# Tuning a nanobody against an anti-sigma-factor antagonist

The target is an anti-sigma-factor antagonist from Magnetococcales bacteria, or possibly one domain of that protein. The binder is a 112-residue nanobody.

Target sequence: MIDFSVNDSGDTGTLVLSGGVTIQHAVQLKETLLEGISVAKRLVVNLSDLEKADLTAVQLLCAAHRSLNDKGKSLDIEGNIADAWHSAVKDSGYTGCINTNDRSGLWTGEGN

Starting nanobody: EVQLVESGGGLVQAGGSLRLSCVASGIIVSEEAMAWYRQPPGNERDWVATIFLENVRYADSVKGRFTVSRDNAKNTLYLQMNSLEPEDTATYYCWDPDNEIWGQGTLVTVSS

Backbone model:
Amino acid sequence: MIDFSVNDSGDTGTLVLSGGVTIQHAVQLKETLLEGISVAKRLVVNLSDLEKADLTAVQLLCAAHRSLNDKGKSLDIEGNIADAWHSAVKDSGYTGCINTNDRSGLWTGEGN
Amino acid sequence: EVQLVESGGGLVQAGGSLRLSCVASGIIVSEEAMAWYRQPPGNERDWVATIFLENVRYADSVKGRFTVSRDNAKNTLYLQMNSLEPEDTATYYCWDPDNEIWGQGTLVTVSS
């Protein structure tokens, strides 16, 4: 499930990824990320209830992270990062965002 | 280069309706994220609504009463306000998040 909301100030978007988020959800995830990048100064992502993810989810979130950084905006993680996310990064071997110095381990495939 | 000009404000009775316009130049309204904010007298600006492509998000205080739309041929964003209450009294602003440009504002006064 992909859920997006804007806070009362209008400047922070919160994206919740739960259950399965895979290639089957690529269009919805991409469109939701584009909205978040465009409307918010800060995108907060919650991965704590994620049960399954794949390379598609990793690639799209990385692209959004880089787009926000290019605009001087931020992507932050709220709560714990589910093991499903770390497994998706590790299993795919995706390295597109590993150089972004993420303290949460979001891009390394290692739990923290 | 980017300019946003609001109009359509005025005095209206509680329960009444009003439509605000925001004419844009230097950007294409249908391709940008756009927002409405309002500033009650003596208070900070509050977020009202945001539109990106076909997605519109509303502050809880205006859901079901306010509707955002646009006219792409006129490069114009609209805010239709129905069931107006005295607490809706404010200067209403059009906002372009990516360029961080405000319009000059249009005053809406809702009398009891």
């Amino acid at each position: 499930m992909i859920d997006f909301s804007v806070n009362d100030s209008g400047d922070t978007g919160t994206l919740v990824l739960s259950g399965g988020v895979t290639i089957q959800h690529a269009v919805q995830l991409k469109e939701t990320l584009l909205e978040g990048i465009s409307v918010a100064k800060r995108l907060v992502v919650n991965l704590s209830d994620l049960e399954k993810a794949d390379l598609t989810a990793v690639q799209l979130l990385c692209a959004a992270h880089r787009s926000l950084n290019d605009k001087g905006k931020s992507l932050d993680i709220e709560g714990n990062i589910a093991d499903a996310w770390h497994s998706a990064v590790k299993d795919s071997g995706y390295t597109g965002c590993i150089n972004t110095n993420d303290r949460s381990g979001l891009w390394t495939g290692e739990g923290n | 280069e980017v300019q946003l000009v609001e109009s359509g404000g005025g005095l209206v009775q509680a329960g009444g309706s009003l439509r605000l316009s925001c004419v844009a130049s230097g950007i294409i309204v249908s391709e940008e994220a756009m927002a409405w904010y309002r500033q009650p007298p003596g208070n900070e600006r509050d977020w009202v609504a945001t539109i990106f492509l076909e997605n519109v998000r509303y502050a809880d205080s205006v859901k079901g009463r306010f509707t955002v739309s646009r006219d792409n041929a006129k490069n114009t964003l609209y805010l239709q306000m129905n069931s107006l209450e005295p607490e809706d009294t404010a200067t209403y602003y059009c906002w372009d998040p990516d360029n961080e440009i405000w319009g000059q504002g249009t005053l809406v006064t809702v009398s009891s």

The site on the target combines helical residues (L34, E35, S38, V39 and K71), strand residues (F4 and V6) and loop residues (N7 through G10, and K73). The nanobody meets it with its framework and all three binding loops, CDR1 to CDR3. Numbering runs sequentially along each chain, with no antibody scheme applied.

Each mutant is built on the best design so far, the baseline, and compared with it. All structures and binding effects here are computed and would need experiments to confirm.

## 1. P97N

Problem: Is the nanobody predicted to bind the target better with P97N?

Solution: No, far worse. P97, in CDR3, only grazes target S38 and V39, yet the mutant has no reliable bound structure. Such light contacts don't explain the loss, though proline's rigid ring may help shape the loop. The baseline is unchanged.

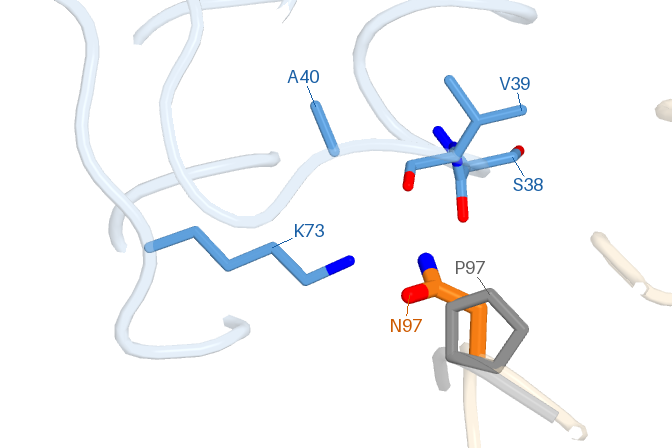
P97N overlaid on the baseline pose, with the old side chain gray, the new one orange, and target S38, V39, A40 and K73 blue. Throughout, dashed lines are the polar contacts of just the one model drawn; the description keeps to bonds found in a majority of the models.

## 2. D98Y

Problem: Real talk, is D98Y bad news for binding?

Solution: Yes, predicted binding suffers badly. D98, in CDR3, forms salt bridges with target K71 and K73. Tyrosine is bulky and uncharged, so it cannot replace that attraction, which may be why the mutant finds no convincing fit. D98 stays.

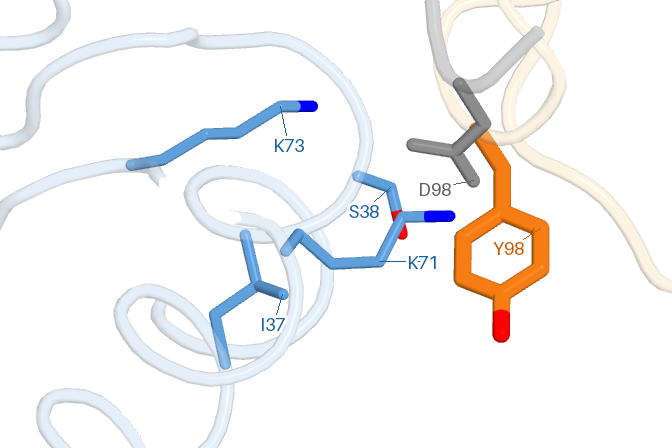
D98Y beside target I37, S38, K71 and K73.

## 3. T50Y

Problem: Is complex formation favored or disfavored by T50Y?

Solution: Strongly disfavored, in the prediction. The compact T50 of CDR2 rests against target V39. Where the mutant sits is uncertain, but a large aromatic ring plausibly crowds a spot that threonine already fills. The baseline keeps T50.

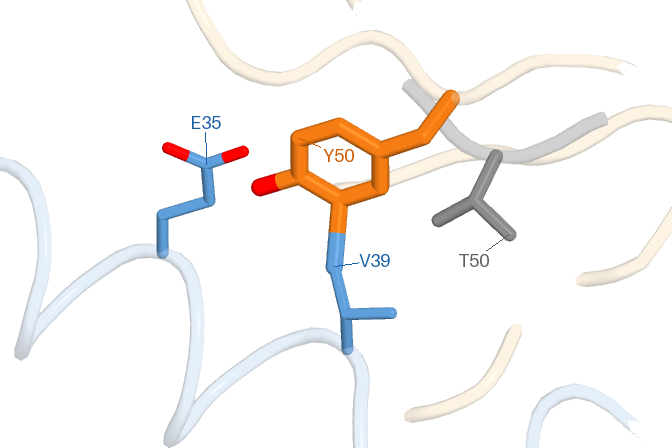
T50Y with target E35 and V39.

## 4. A33I

Problem: Does the nanobody bind better with A33I?

Solution: No, computed binding is much worse. A33, in CDR1, sets its lone methyl group against target S38 and V39. Isoleucine branches close to the backbone and may hold the two surfaces apart, although there is no dependable model to show a clash. Alanine remains.

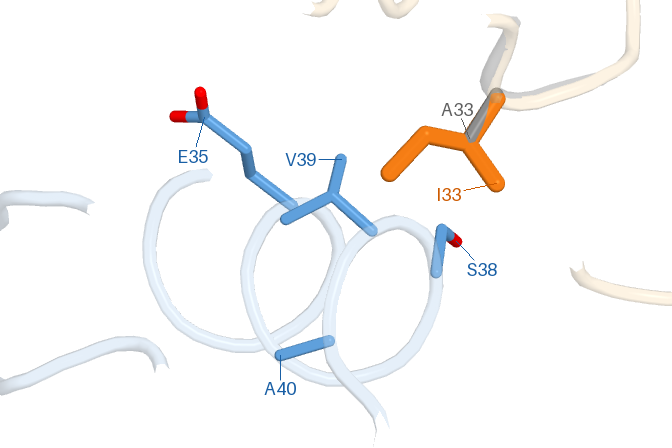
A33I laid onto the baseline pose, near target E35, S38, V39 and A40.

## 5. F52L

Problem: Is F52L bad news for binding?

Solution: Yes, predicted binding drops sharply. F52, in CDR2, lies against L34, E35 and S38 on the target helix. Leucine is also hydrophobic but lacks the broad, flat ring, and the mutant cannot be placed with confidence. Greasiness alone seems insufficient, and F52 stays.

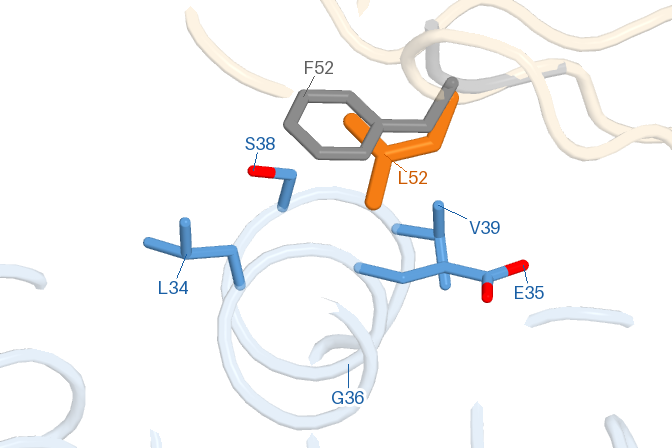
F52L overlaid on the baseline pose, with target L34, E35, S38 and V39.

## 6. F52V

Problem: Does F52V favor or disfavor complex formation?

Solution: It is predicted to disfavor it heavily. Valine is shorter still than leucine and probably cannot span the stretch from target L34 to S38 that phenylalanine covers. No clear binding arrangement emerges, and the baseline holds.

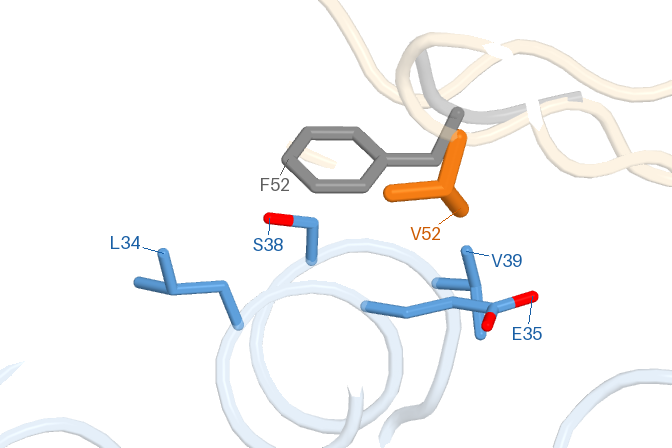
F52V laid onto the baseline pose, beside target L34, E35, S38 and V39.

## 7. N55D

Problem: Is binding expected to be better with N55D?

Solution: No, far worse. N55, in CDR2, leans on target E35. Aspartate has nearly the same shape but would put a negative charge beside that glutamate. Repulsion is the natural inference, though the mutant's own contacts are unresolved. N55 is retained.

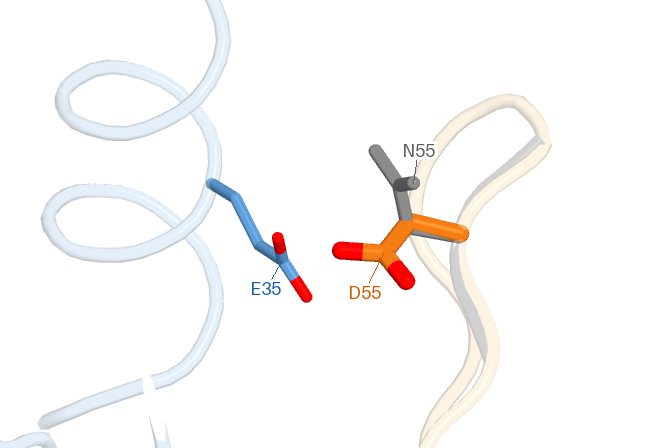
N55D overlaid on the baseline pose, next to target E35.

## 8. A33L

Problem: Honestly, is A33L bad news for binding?

Solution: Yes, modelled binding suffers greatly, and no trustworthy complex results. Leucine branches farther from the backbone than isoleucine, yet it also fares poorly. Together they suggest that size is the trouble where A33 meets target S38 and V39. The mutation is dropped.

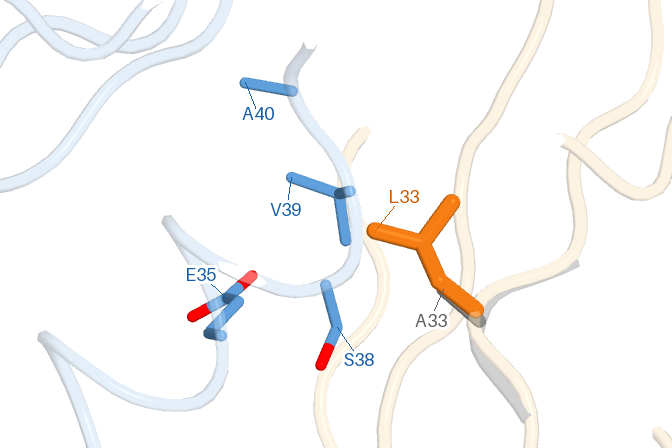
A33L laid onto the baseline pose, with target E35, S38, V39 and A40.

## 9. F52K

Problem: Is complex formation favored or disfavored by F52K?

Solution: Disfavored, by a wide computed margin. Lysine swaps the ring lying on target L34, E35 and S38 for a flexible, charged chain. It could in principle pair with E35, but no settled structure supports that. Losing the ring probably matters more, and the baseline stands.

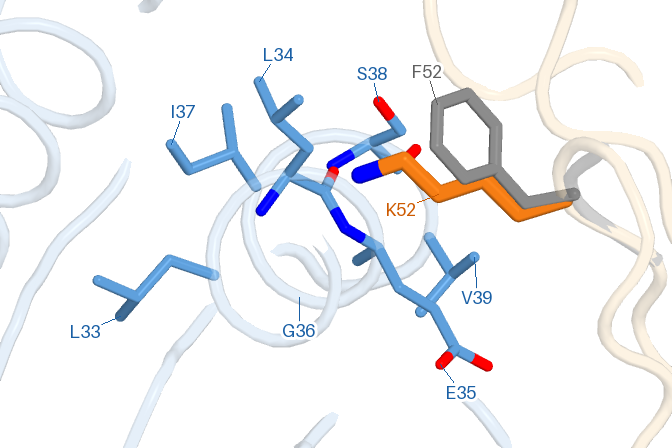
F52K overlaid on the baseline pose, along target L33 through V39.

## 10. P97Y

Problem: Does the nanobody bind the target better with P97Y?

Solution: No, it is predicted to bind far worse. Proline's faint contact with target S38 and V39 gives way to no identifiable interface. Tyrosine may be too large here, or CDR3 may miss proline's stiffness; the contacts cannot say. P97 stays.

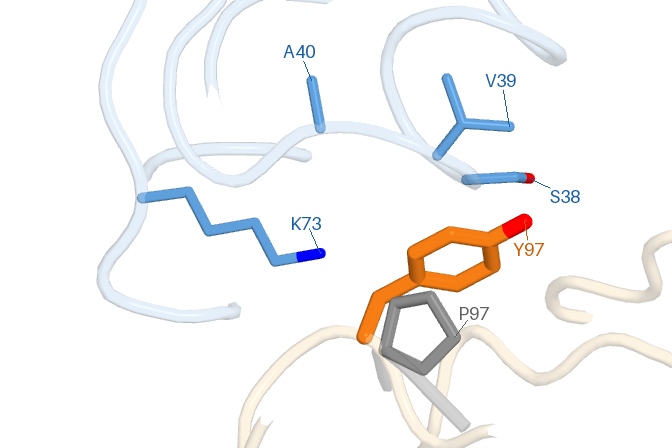
P97Y near target S38, V39, A40 and K73.

## 11. F52Y

Problem: Real talk, does F52Y spell trouble for binding?

Solution: Yes, predicted binding falls steeply. Tyrosine keeps the ring and adds only a hydroxyl, yet the mutant's position on the target becomes uncertain. The snug fit against target L34, E35 and S38 may offer that group neither room nor a suitable hydrogen-bond partner. Phenylalanine is kept.

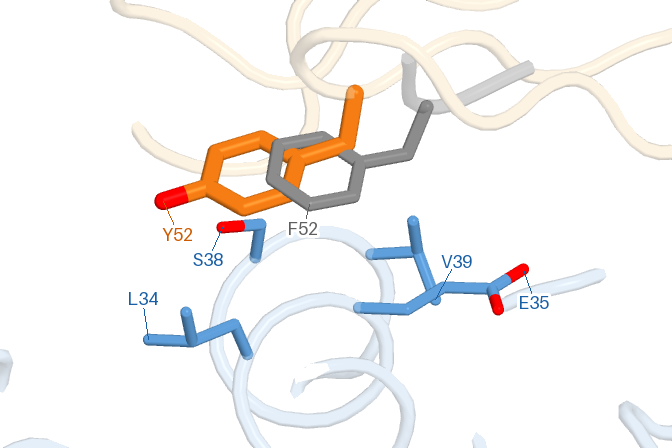
F52Y with target L34, E35, S38 and V39.

## 12. F52M

Problem: Is the complex favored or disfavored by F52M?

Solution: Strongly disfavored, according to the calculation, with no credible bound arrangement. Methionine is hydrophobic and adaptable, but it joins leucine, valine, lysine and tyrosine as a poor substitute. The target surface around L34, E35 and S38 appears to prefer a flat, wholly nonpolar ring, so the baseline is unchanged.

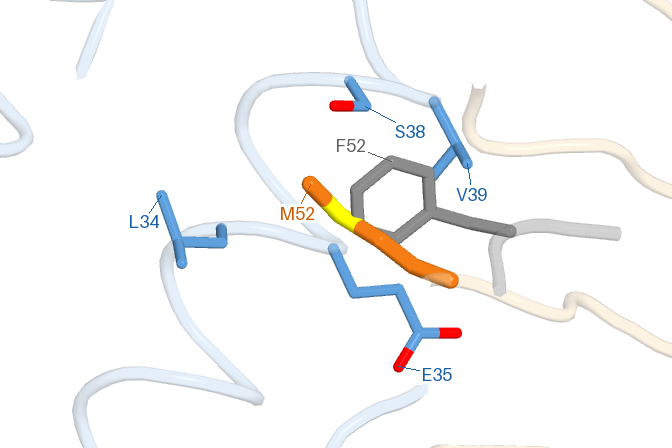
F52M beside target L34, E35, S38 and V39.

## 13. E100M

Problem: Is the nanobody expected to bind better with E100M?

Solution: No, much worse. E100, in CDR3, only brushes target K41, and the mutant yields no reliable contacts to compare. Methionine may forfeit a longer-range attraction to that lysine, but so slight a contact doesn't account for so large a loss. E100 remains.

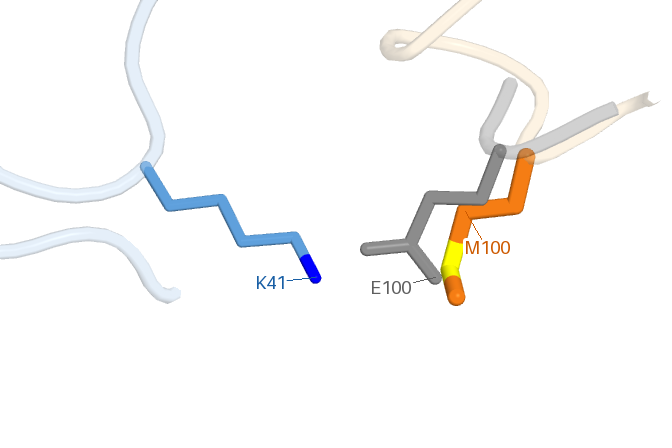
E100M laid onto the baseline pose, near target K41.

## 14. D98R

Problem: Is D98R bad news for binding?

Solution: Yes, computed binding suffers severely, and the complex is poorly defined. Arginine puts a positive charge where aspartate pairs with target K71 and K73, both also positive. Since neutral tyrosine loses badly too, this position probably needs its negative charge. The baseline keeps D98.

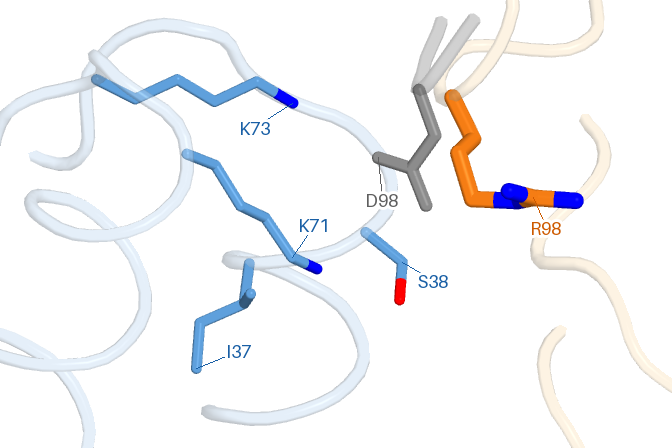
D98R with target I37, S38, K71 and K73.

## 15. L53R

Problem: Is complex formation favored or disfavored by L53R?

Solution: Favored, in the prediction. L53, in CDR2, has no consistent contact with the target, while the longer arginine just reaches target L34. That glancing touch hardly explains the gain.

Arginine may suit an exposed position better than leucine does, or its charge may complement the acidic target E35 from a distance, though no salt bridge appears. The L53R mutant becomes the baseline.

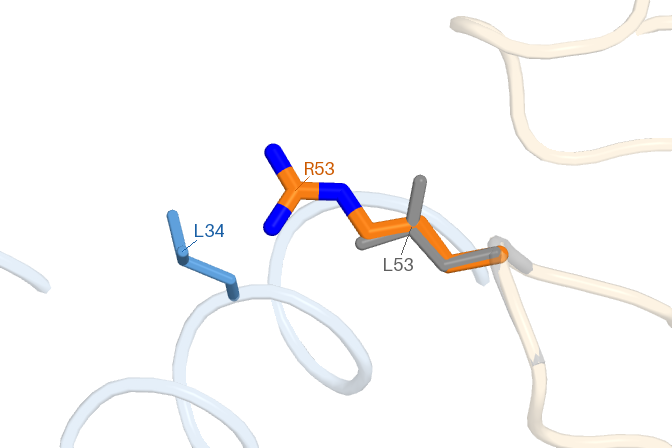
L53R beside target L34.

## 16. P97N

Problem: With R53 in place, does the nanobody bind better with P97N?

Solution: No, predicted binding is about the same. In this baseline, P97 skims target S38, V39 and K73. Asparagine hydrogen-bonds to the backbone of S38 and V39, but there are costs elsewhere. Nanobody framework residue Y37 loses its hydrogen bond to the backbone of target S9, and nanobody D98 loses its salt bridge to target K73.

The gains and losses seem to cancel, so the baseline keeps proline. The same mutation is very damaging in the starting design, which suggests that R53 makes the modelled complex more tolerant of this change.

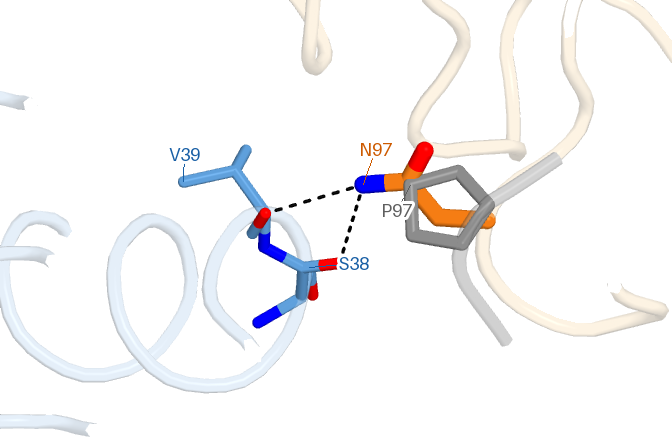
P97N with target S38 and V39.

## 17. R57Y

Problem: Real talk, is R57Y bad news for binding?

Solution: No, good news: predicted binding rises. R57, in CDR2, lies against target F4 and V6, hydrogen-bonds to the F4 backbone and forms a salt bridge with target E35. Tyrosine gives up that backbone bond and the salt bridge. It keeps the contact with F4 and V6, and both presses against E35 and hydrogen-bonds to it. A ring tipped with a hydroxyl plausibly suits this boundary between nonpolar and acidic surface.

Other contacts shift too. Nanobody F52 now reaches target V39, nanobody N55 hydrogen-bonds to target E35, and the backbone of framework D60 hydrogen-bonds to target D8. The bond from nanobody Y37 to target S9 is lost. The gain may therefore reflect a wider resettling as well as the ring itself. R57Y joins the baseline.

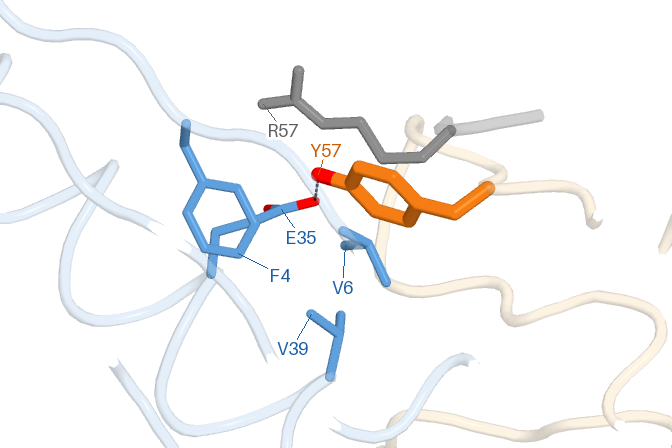
R57Y among target F4, V6, E35 and V39.

## The resulting design

The best design carries L53R and R57Y. Its predicted binding is far better than that of the starting nanobody, although confidence in the modelled interface is only moderate.

Final nanobody: EVQLVESGGGLVQAGGSLRLSCVASGIIVSEEAMAWYRQPPGNERDWVATIFRENVYYADSVKGRFTVSRDNAKNTLYLQMNSLEPEDTATYYCWDPDNEIWGQGTLVTVSS

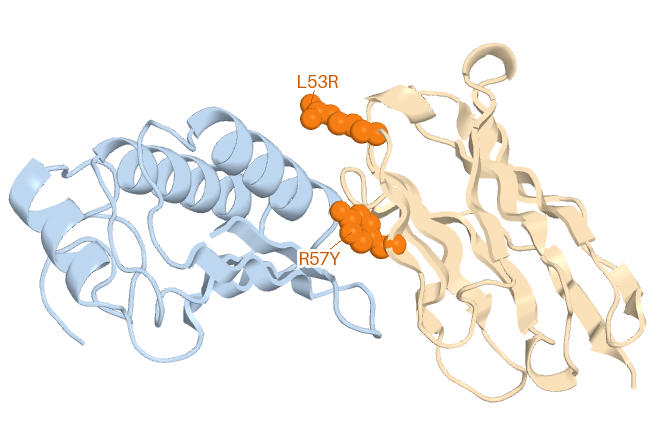
The whole final complex, with the target pale blue, the nanobody pale orange, and the side chains changed by L53R and R57Y as orange spheres.

## What this target wants from a binder

The predictions favor a close fit on the target helix around E35, S38 and V39, supplied by a small side chain at nanobody position 33, a compact one at 50 and phenylalanine at 52. Around target E35, they favor neutral hydrogen-bonding partners: N55 and Y57, with the tyrosine also covering target F4 and V6.

Beyond that helix, they favor a negative charge at nanobody position 98, facing target K71, and arginine over leucine at 53, for reasons the contacts leave open. Framework W47 covers target V6 and D8 through G10, and D60 bonds to target D8 through its backbone despite their like charges. Neither framework position is tested by mutation.

The changes to avoid, by these predictions, are added bulk at 33 or 50, replacement of F52, an acid at 55, and loss of the acids at 98 or 100. Proline is the safest choice tried at 97, where asparagine breaks even only once R53 is present.